The starting design was a nanobody of 118 residues, a single antibody domain that reaches its target mainly through three loops, CDR1, CDR2 and CDR3. Its target was an Hpt domain protein from Symmachiella, a largely helical protein, and the sequence used may be one domain of a longer chain. Residues are numbered sequentially along each chain, not by an antibody scheme.

The target sequence was: MNSTQTSGPIFSDFADDPDFEDLLEMFAETVGERRVLLQQQFRAGNVDDMRVTAHQLKGAGGGYGFDGLSSVAAELEQACKENDIDRVGQSLDTVLEYMGRIQA

The starting nanobody was: EVQLQASGGGLVQPGGSLRLSCAASGITFSPDGMSWYRQAPGKQREVVATINNFFPPYYQDSVEGRFTISRDMAKNTVYLQMNSLKPEDTAVYFCNALVVRGTAVLYWGQGTQVTVSS

The predicted pose of the binder on its target:
């Protein structure tokens, strides 16, 4: 059994910049919606749609100061490109865990 | 230097429509995203809608279904179509541009007044 690390909240590299405050709140809401979408895509077997969603998360991670999100999303994207269903499931779990920890 | 110019505001009756635009100049590359914000007197600035290279458009709950964000990538211009306007939409509207080159930078623009009143 892979014991998940005790999860604390994850904050943006820009969390202390007042100019990013509203964008980070919006980003956190968007991440919540994307988390649900990824789960729905996986249940439906829509691996190519998951690839697109993962690609979007990879780009967004860098833009919003969540380099960890970019890293885990890149792994999910690659698993989807290869159509490696076991890797997709494993990398999805990692992405969903990270996304659940994001706070504005 | 980077400059953003918002335009298209005005006085409109409740239920009316306005189309805002905001052009970014002085940029040698396309922004990664552009957002519309608004600020009513005595209130904090709030994000209204965002369009970027990463996600489908985002809308604040109070405007979803009534407002539509779009952009012209060639002109580095973002638009906000505002339909079914309400008095609570009265505010100064302005935009920003997100540019990511190693790190993220926000450039803020001048605003345009939108007043919804009978």
């Amino acid at each position: 059994m892979n014991s998940t690390q005790t999860s604390g909240p994850i904050f943006s590299d820009f969390a202390d910049d007042p100019d990013f405050e509203d964008l980070l709140e919006m980003f956190a809401e968007t991440v919540g919606e994307r988390r649900v979408l990824l789960q729905q895509q996986f249940r439906a077997g829509n691996v190519d749609d998951m690839r697109v969603t993962a690609h979007q998360l990879k780009g967004a991670g860098g833009g919003y100061g969540f380099d960890g999100l970019s890293s885990v999303a890149a792994e999910l994207e690659q698993a989807c490109k290869e159509n490696d269903i076991d890797r997709v499931g494993q990398s999805l779990d990692t992405v969903l865990e990270y996304m659940g920890r994001i706070q504005a | 230097e980077v400059q953003l110019q918002a335009s298209g505001g005005g006085l409109v009756q409740p239920g009316g429509s306005l189309r805002l635009s905001c052009a970014a100049s002085g940029i040698t590359f396309s922004p990664d995203g552009m957002s519309w914000y608004r600020q009513a007197p005595g209130k904090q600035r709030e994000v209204v809608a965002t369009i970027n290279n990463f996600f489908p458009p985002y809308y604040q709950d109070s405007v979803e279904g009534r407002f539509t964000i779009s952009r012209d990538m060639a002109k580095n211009t973002v638009y906000l179509q505002m339909n079914s306007l309400k008095p609570e939409d009265t505010a100064v509207y302005f935009c920003n541009a997100l540019v990511v080159r190693g790190t993220a930078v926000l450039y803020w623009g001048q605003g345009t007044q939108v007043t919804v009143s009978s």

How this nanobody sat on the target was uncertain: the model gave it no placement that could be trusted, so none of its side chains could be assigned a reliable partner. Everything described here is computed: a structure prediction model supplied the poses, and its interface score, not a laboratory assay, decided how each candidate fared.

The first candidate carried F54M, in CDR2 of the nanobody. Phe54 offered a flat aromatic ring, but with no dependable pose its partners on the target were unknown. With F54M in place, the working design was predicted to remain the better binder of the target, so Phe54 was kept. Met54 had no trustworthy placement either. Loss of the aromatic ring may have mattered, though no contacts were available to confirm it.

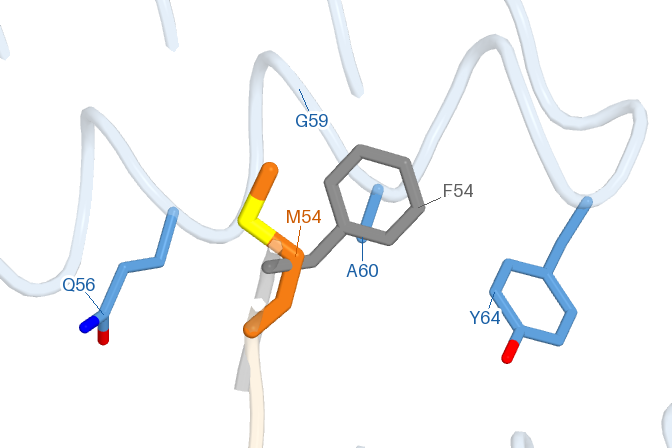
F54M in the nanobody, with the old side chain in gray, the new one in orange, and target residues Gln56, Gly59, Ala60 and Tyr64 in blue. In every panel, a dashed line is a polar contact in that particular model; the text follows the consensus of the predictions, so the two can differ.

The next candidate was S35Y, in CDR1. Ser35 is small and polar, and its surroundings in the working design were likewise unresolved. Following S35Y, the nanobody was predicted to bind the target about as strongly as before, and the replacement was not carried forward. Tyr35 did acquire a modelled position, lying against Leu23 of the target and hydrogen bonding to Tyr64. Those contacts suit a side chain that is both aromatic and polar, but they do not explain why the prediction failed to improve.

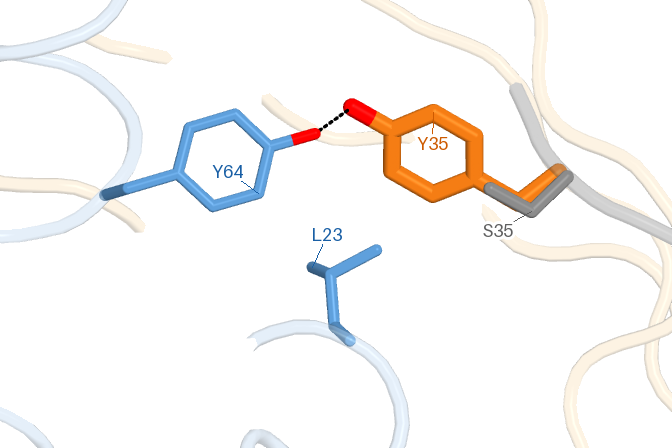
S35Y in the nanobody, beside target residues Leu23 and Tyr64.

A triple replacement followed: F55W/P56S/A104D. The first two positions lie in CDR2 and the third in CDR3, and none of the original residues had a reliable contact. For this mutant, predicted binding to the target was diminished, and the working design stayed unchanged. The new Trp55, Ser56 and Asp104 could not be placed with confidence. The three changes arrived together, so the loss cannot be assigned to any one of them, and the model offered no contacts to explain it.

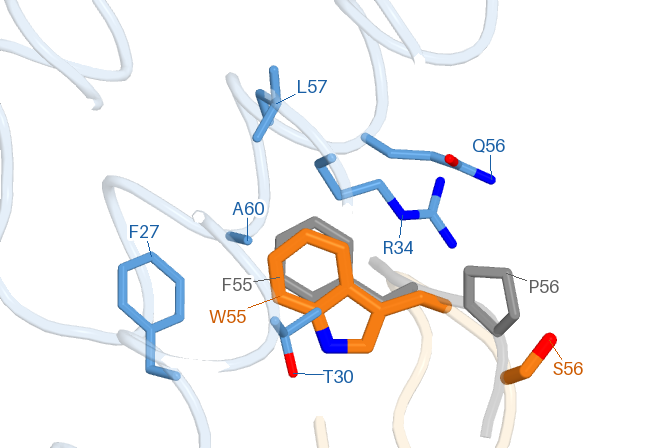
F55W and P56S in the nanobody, with target residues Phe27, Thr30, Arg34, Gln56, Leu57 and Ala60.

Position 54 came up again with F54Y, which keeps the aromatic ring of Phe54 and adds a hydroxyl group. The old residue still had no dependable partners. With F54Y in place, the working design was predicted to be outperformed as a binder of the target, and Tyr54 became part of the new working design. Tyr54 was modelled against Gly59, Ala60 and Tyr64 of the target. Small residues beside a tyrosine leave room for an aromatic ring, and the added polarity may have helped as well.

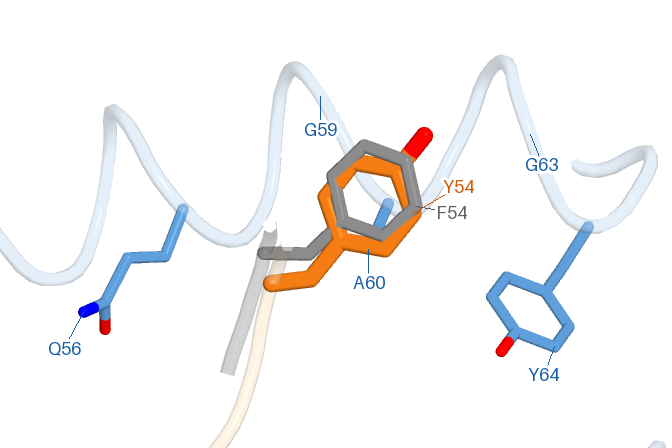
F54Y in the nanobody, with target residues Gln56, Gly59, Ala60, Gly63 and Tyr64.

P56D then exchanged a rigid, nonpolar CDR2 residue for a negatively charged one. Pro56 had only grazed Arg34 of the target. Following P56D, the nanobody was predicted to bind about as strongly as before, and Pro56 was retained. Asp56 made no more than the same marginal contact with Arg34, while the backbone of the nanobody's Tyr54 gained a hydrogen bond to the target's Gln56. Opposite charges attract, but the slight contact suggests that Asp56 did not engage the arginine firmly.

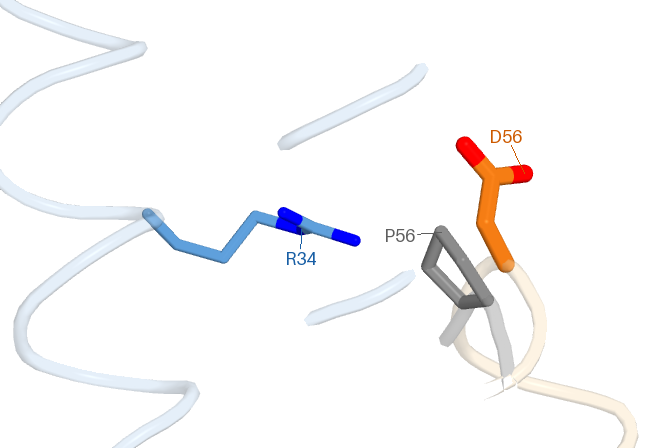
P56D in the nanobody, facing target residue Arg34.

L106P addressed CDR3, where Leu106 was nestled against Asp19, Phe20 and Leu23 of the target. For this mutant, predicted binding was diminished, and Leu106 stayed. Pro106 had no reliable pose, so its contacts could not be compared with those of the leucine. A likely reason is that proline restricts the backbone and lacks leucine's longer, flexible nonpolar side chain, which suited Phe20 and Leu23.

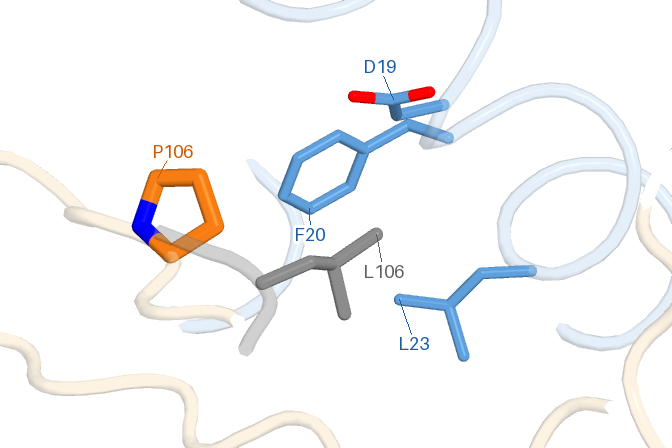
L106P in the nanobody, with target residues Asp19, Phe20 and Leu23.

The next replacement, T50M, lay at the start of CDR2. Thr50 rested on Met26 of the target. With T50M in place, the working design was predicted to be matched as a binder, not surpassed, and Thr50 was kept. Met50 touched Leu23 as well as Met26. The longer nonpolar side chain reached one more nonpolar neighbor, yet this extra contact apparently added little.

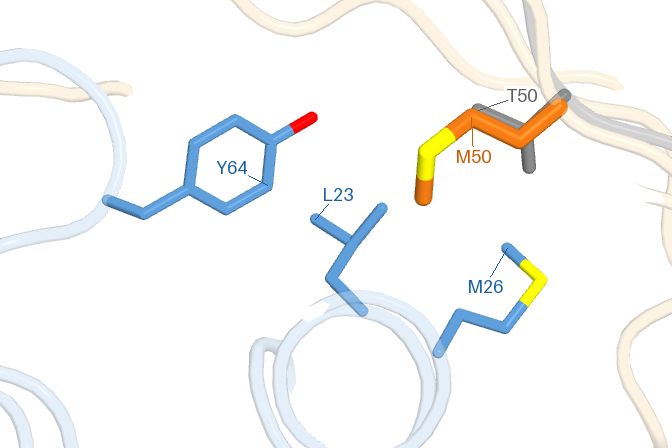
T50M in the nanobody, with target residues Leu23, Met26 and Tyr64.

Y58A removed a large aromatic side chain near the end of CDR2, leaving only a methyl group. Tyr58 had packed against Met26 of the target. Following Y58A, the nanobody was predicted to bind the target more strongly, and Ala58 entered the working design. Ala58 still met Met26. Elsewhere, the nanobody's Val47 now packed against Asp22, and its Trp108 both packed against and hydrogen bonded to Asp19. The smaller side chain may have relieved crowding and so favored these framework contacts.

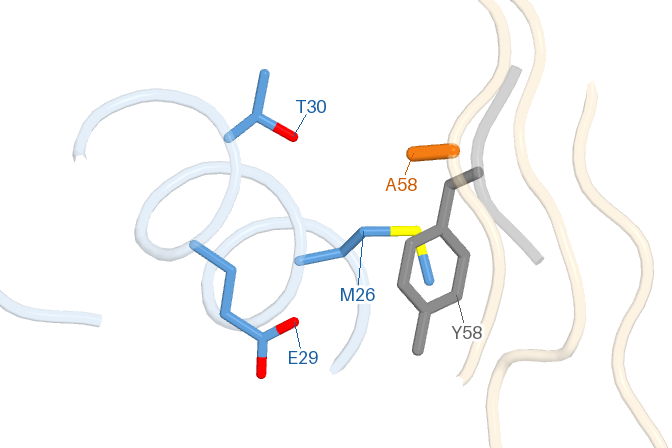
Y58A in the nanobody, with target residues Met26, Glu29 and Thr30.

D32F, in CDR1, replaced a charged residue with a large aromatic one. Asp32 had made no lasting contact with the target. For this mutant, predicted binding to the target was greatly enhanced, and Phe32 was carried forward. Phe32 packed against Ala60, Gly63 and Tyr64. Around it, the backbone of Val47 gained a hydrogen bond to Asp22, Tyr54 gained contact with Gln56, and Phe55 gained contact with Val31. In exchange, Tyr54 gave up Gly63 and Tyr64, and the nanobody's Tyr37 lost Asp22. The likeliest reason is that an aromatic side chain suited this patch of small residues and a tyrosine far better than an unpartnered negative charge.

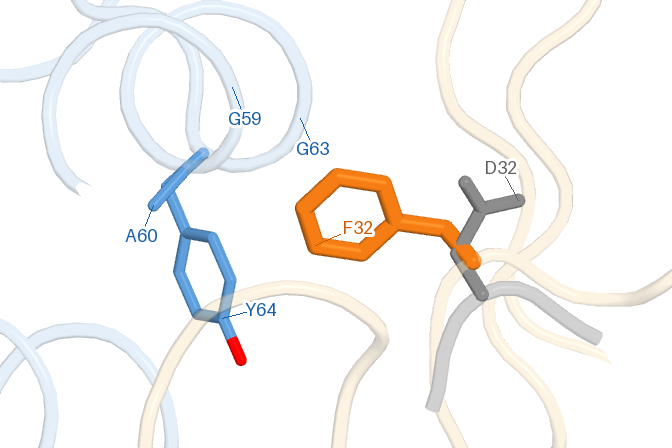
D32F in the nanobody, with target residues Gly59, Ala60, Gly63 and Tyr64.

In CDR3, V100Q exchanged a compact nonpolar side chain for a longer polar one. Val100 had just brushed Gly63 of the target. With V100Q in place, the working design was predicted to be matched as a binder, and Val100 remained. Gln100 packed against Gly63 and hydrogen bonded to its backbone. These contacts alone would suggest a gain. Perhaps the cost of drawing a polar side chain away from water offset the new bond.

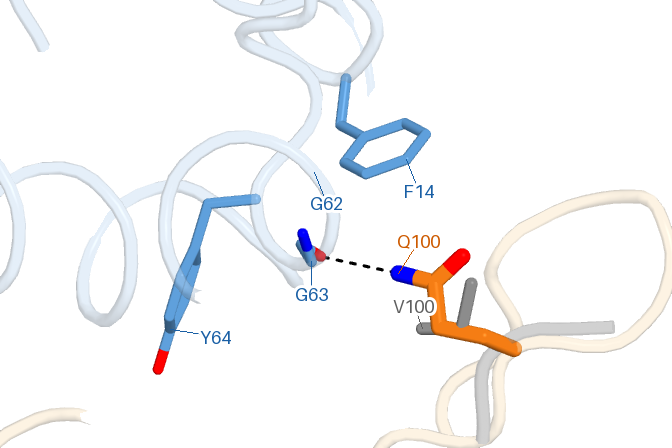
V100Q in the nanobody, with target residues Phe14, Gly62, Gly63 and Tyr64.

Y54F took the hydroxyl group away from Tyr54, which by now lay against Gln56, Gly59 and Ala60 of the target. Following Y54F, the nanobody was predicted to bind the target more weakly, and Tyr54 was kept. Phe54 packed against the same three residues, so the listed contacts do not explain the loss. The only chemical difference is the hydroxyl, which suggests that some polarity was useful here, although no hydrogen bond from it was identified.

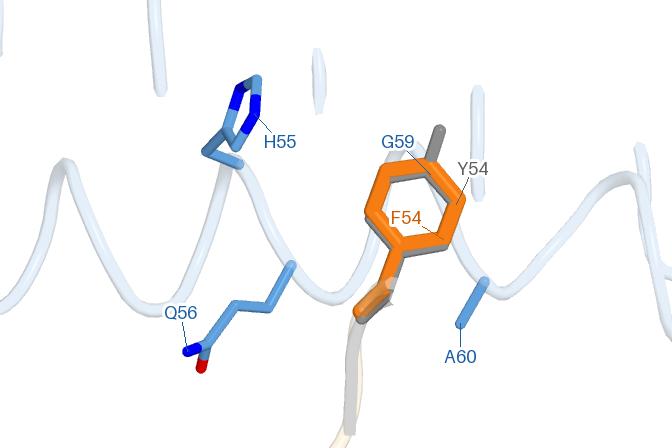
Y54F in the nanobody, with target residues His55, Gln56, Gly59 and Ala60.

F55Q changed the neighboring CDR2 residue. Phe55 had a broad set of target partners: Phe27, Thr30, Val31, Arg34, Gln56, Leu57 and Ala60. For this mutant, predicted binding was diminished, and Phe55 stayed. Gln55 kept its packing against Phe27 and Ala60 and formed a hydrogen bond to Thr30, but lost the other neighbors. One polar bond probably could not repay the loss of so much nonpolar contact.

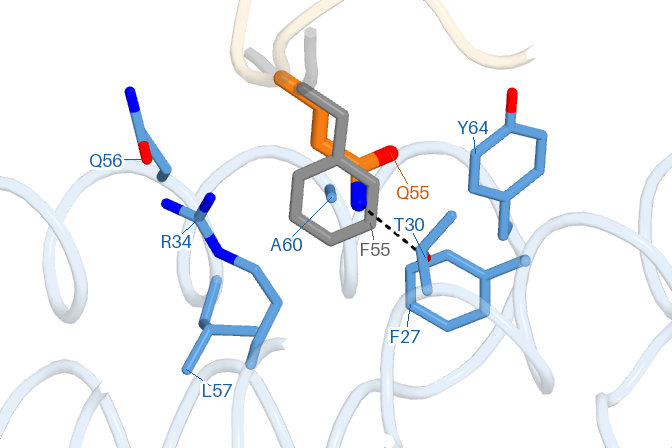
F55Q in the nanobody, with target residues Phe27, Thr30, Arg34, Gln56, Leu57, Ala60 and Tyr64.

F32Q returned to CDR1, where Phe32 was packed against Ala60, Gly63 and Tyr64 of the target. With F32Q in place, the working design was predicted to be by far the better binder, and Phe32 was retained. Gln32 only skimmed Gly63, and Phe55 elsewhere in the nanobody lost its contact with Val31. Glutamine is polar and has no ring, so it probably could not replace the aromatic packing.

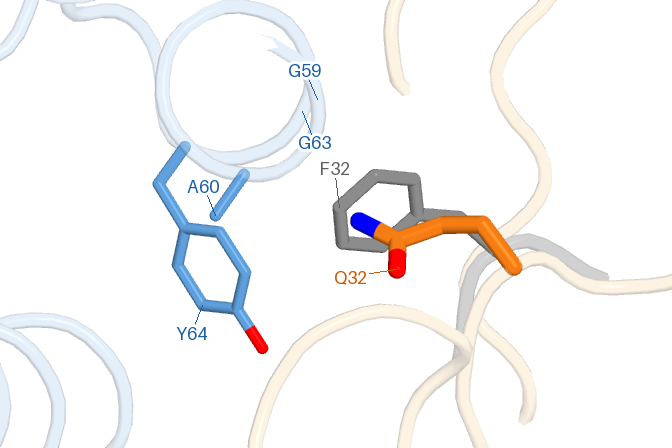
F32Q in the nanobody, with target residues Gly59, Ala60, Gly63 and Tyr64.

T50I tested a branched, nonpolar side chain in CDR2. Thr50 now packed against both Leu23 and Met26 of the target. Following T50I, the nanobody was predicted to bind the target more weakly, and Thr50 was kept. Ile50 touched the same two residues, while Phe55 lost Val31. That one lost contact may have contributed, but the direct contacts of residue 50 do not account for the result.

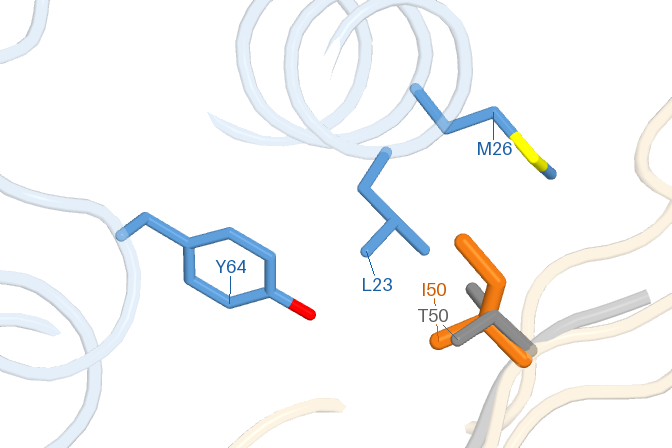
T50I in the nanobody, with target residues Leu23, Met26 and Tyr64.

F55V kept position 55 nonpolar but made it much smaller. Phe55 still spanned Phe27, Thr30, Val31, Arg34, Gln56, Leu57 and Ala60. For this mutant, predicted binding to the target was diminished, and the phenylalanine remained. Val55 reached only Thr30 and Gln56. Tyr37 of the nanobody gained contacts with Asp22 and Leu23, but these did not make up the difference. Valine was probably too short to cover the surface that phenylalanine had covered.

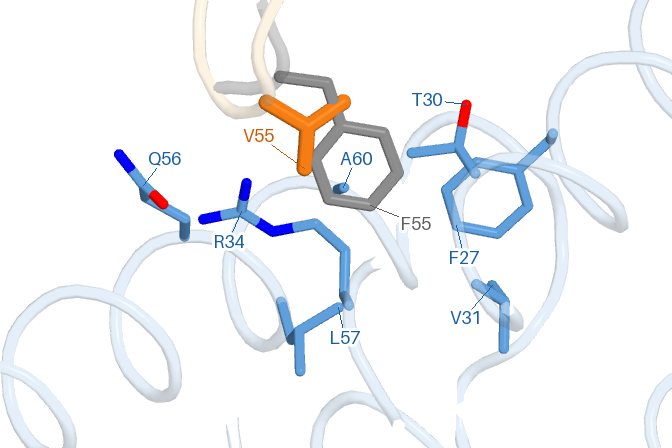
F55V in the nanobody, with target residues Phe27, Thr30, Val31, Arg34, Gln56, Leu57 and Ala60.

The next candidate combined three replacements, G33A/N52D/F55L, the first in CDR1 and the others in CDR2. Gly33 had no lasting contact, Asn52 hydrogen bonded to Tyr64 of the target, and Phe55 had the wide footprint already described. With G33A/N52D/F55L in place, the working design was predicted to be outperformed as a binder, and all three replacements were carried forward. Ala33 lightly touched Tyr64. Asp52 kept the hydrogen bond to Tyr64 and also packed against it. Leu55 held Phe27, Gln56 and Ala60, a smaller set than before, and Leu106 lost Leu23. The firmer contact with Tyr64 may have outweighed those losses, but no single replacement can be credited.

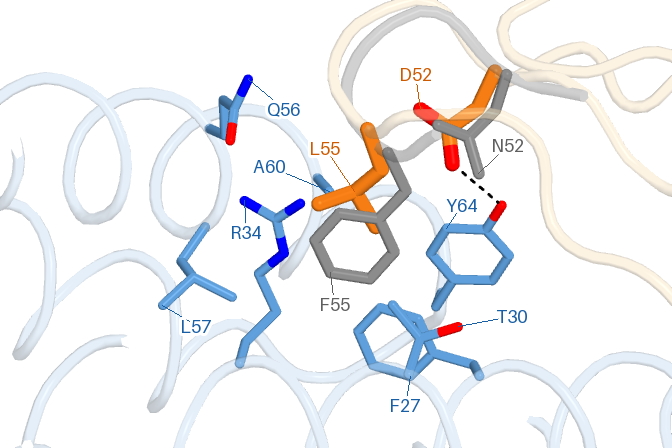
F55L and N52D in the nanobody, with target residues Phe27, Thr30, Arg34, Gln56, Leu57, Ala60 and Tyr64.

Y59F removed a hydroxyl group near the end of CDR2. Tyr59 had made only a glancing contact with Met26 of the target. Following Y59F, the nanobody was predicted to bind about as strongly as before, and Tyr59 was kept. Phe59 made the same slight contact. The hydroxyl therefore seems to have mattered little at this edge of the interface.

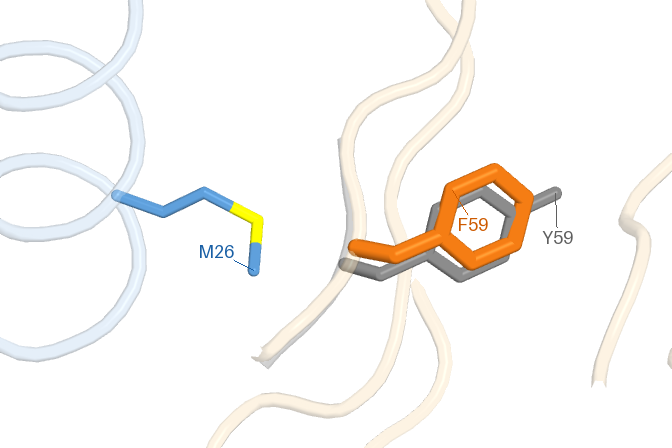
Y59F in the nanobody, beside target residue Met26.

The best design overall was therefore the one carrying F54Y, Y58A, D32F and G33A/N52D/F55L. It was predicted to bind far better than the starting nanobody, and its modelled pose, unlike the original one, was confident.

The final nanobody was: EVQLQASGGGLVQPGGSLRLSCAASGITFSPFAMSWYRQAPGKQREVVATIDNYLPPAYQDSVEGRFTISRDMAKNTVYLQMNSLKPEDTAVYFCNALVVRGTAVLYWGQGTQVTVSS

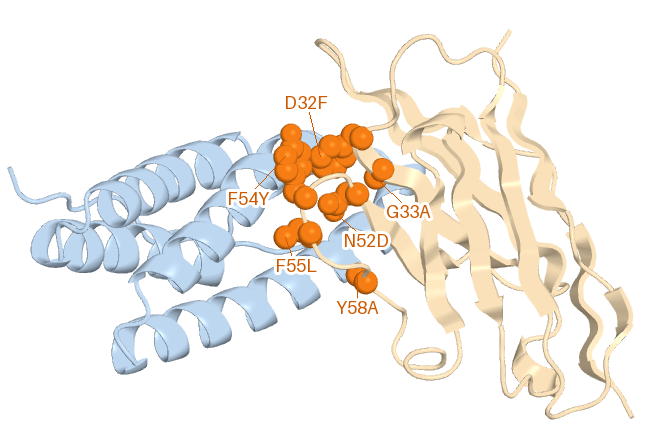
The whole final complex, with the target in pale blue, the nanobody in pale orange, and the side chains that differ from the starting design as orange spheres.

What the predictions favored was a nanobody that met a mostly nonpolar helical surface with well-matched side chains and placed polar groups selectively. Position 32 gave the clearest lesson: it wanted an aromatic residue against Ala60, Gly63 and Tyr64, and both aspartate and glutamine were much poorer there. Position 54 favored tyrosine over phenylalanine, and methionine also fell short of phenylalanine in the starting design. Position 55 called for a sizeable nonpolar side chain over Phe27, Gln56 and Ala60. Valine and glutamine did worse than phenylalanine, while leucine was successful only in company with G33A and N52D, so its own merit remains open. Asp52, with its contacts to Tyr64, carries the same doubt.

Position 58 favored a small residue beside Met26. At position 50, threonine was sufficient: methionine brought no gain and isoleucine a loss. In CDR3, leucine at position 106 suited Asp19 and Phe20, and proline is best avoided there. Leu98 and Ala104 also packed near Phe20, but neither was tested alone. Positions 56, 59 and 100 tolerated the single replacements tried, which makes them less promising places to seek large gains.

Charge deserves the same care. In the final model, the nanobody's Arg45 formed a salt bridge with Asp19 of the target, and Trp108 hydrogen bonded to that same aspartate, so both are sensible to preserve. Asp61, by contrast, sat near the target's Glu29, a pairing of like charges that would be expected to repel. No replacement was tried there, so relieving it remains an idea to test, not a lesson learned.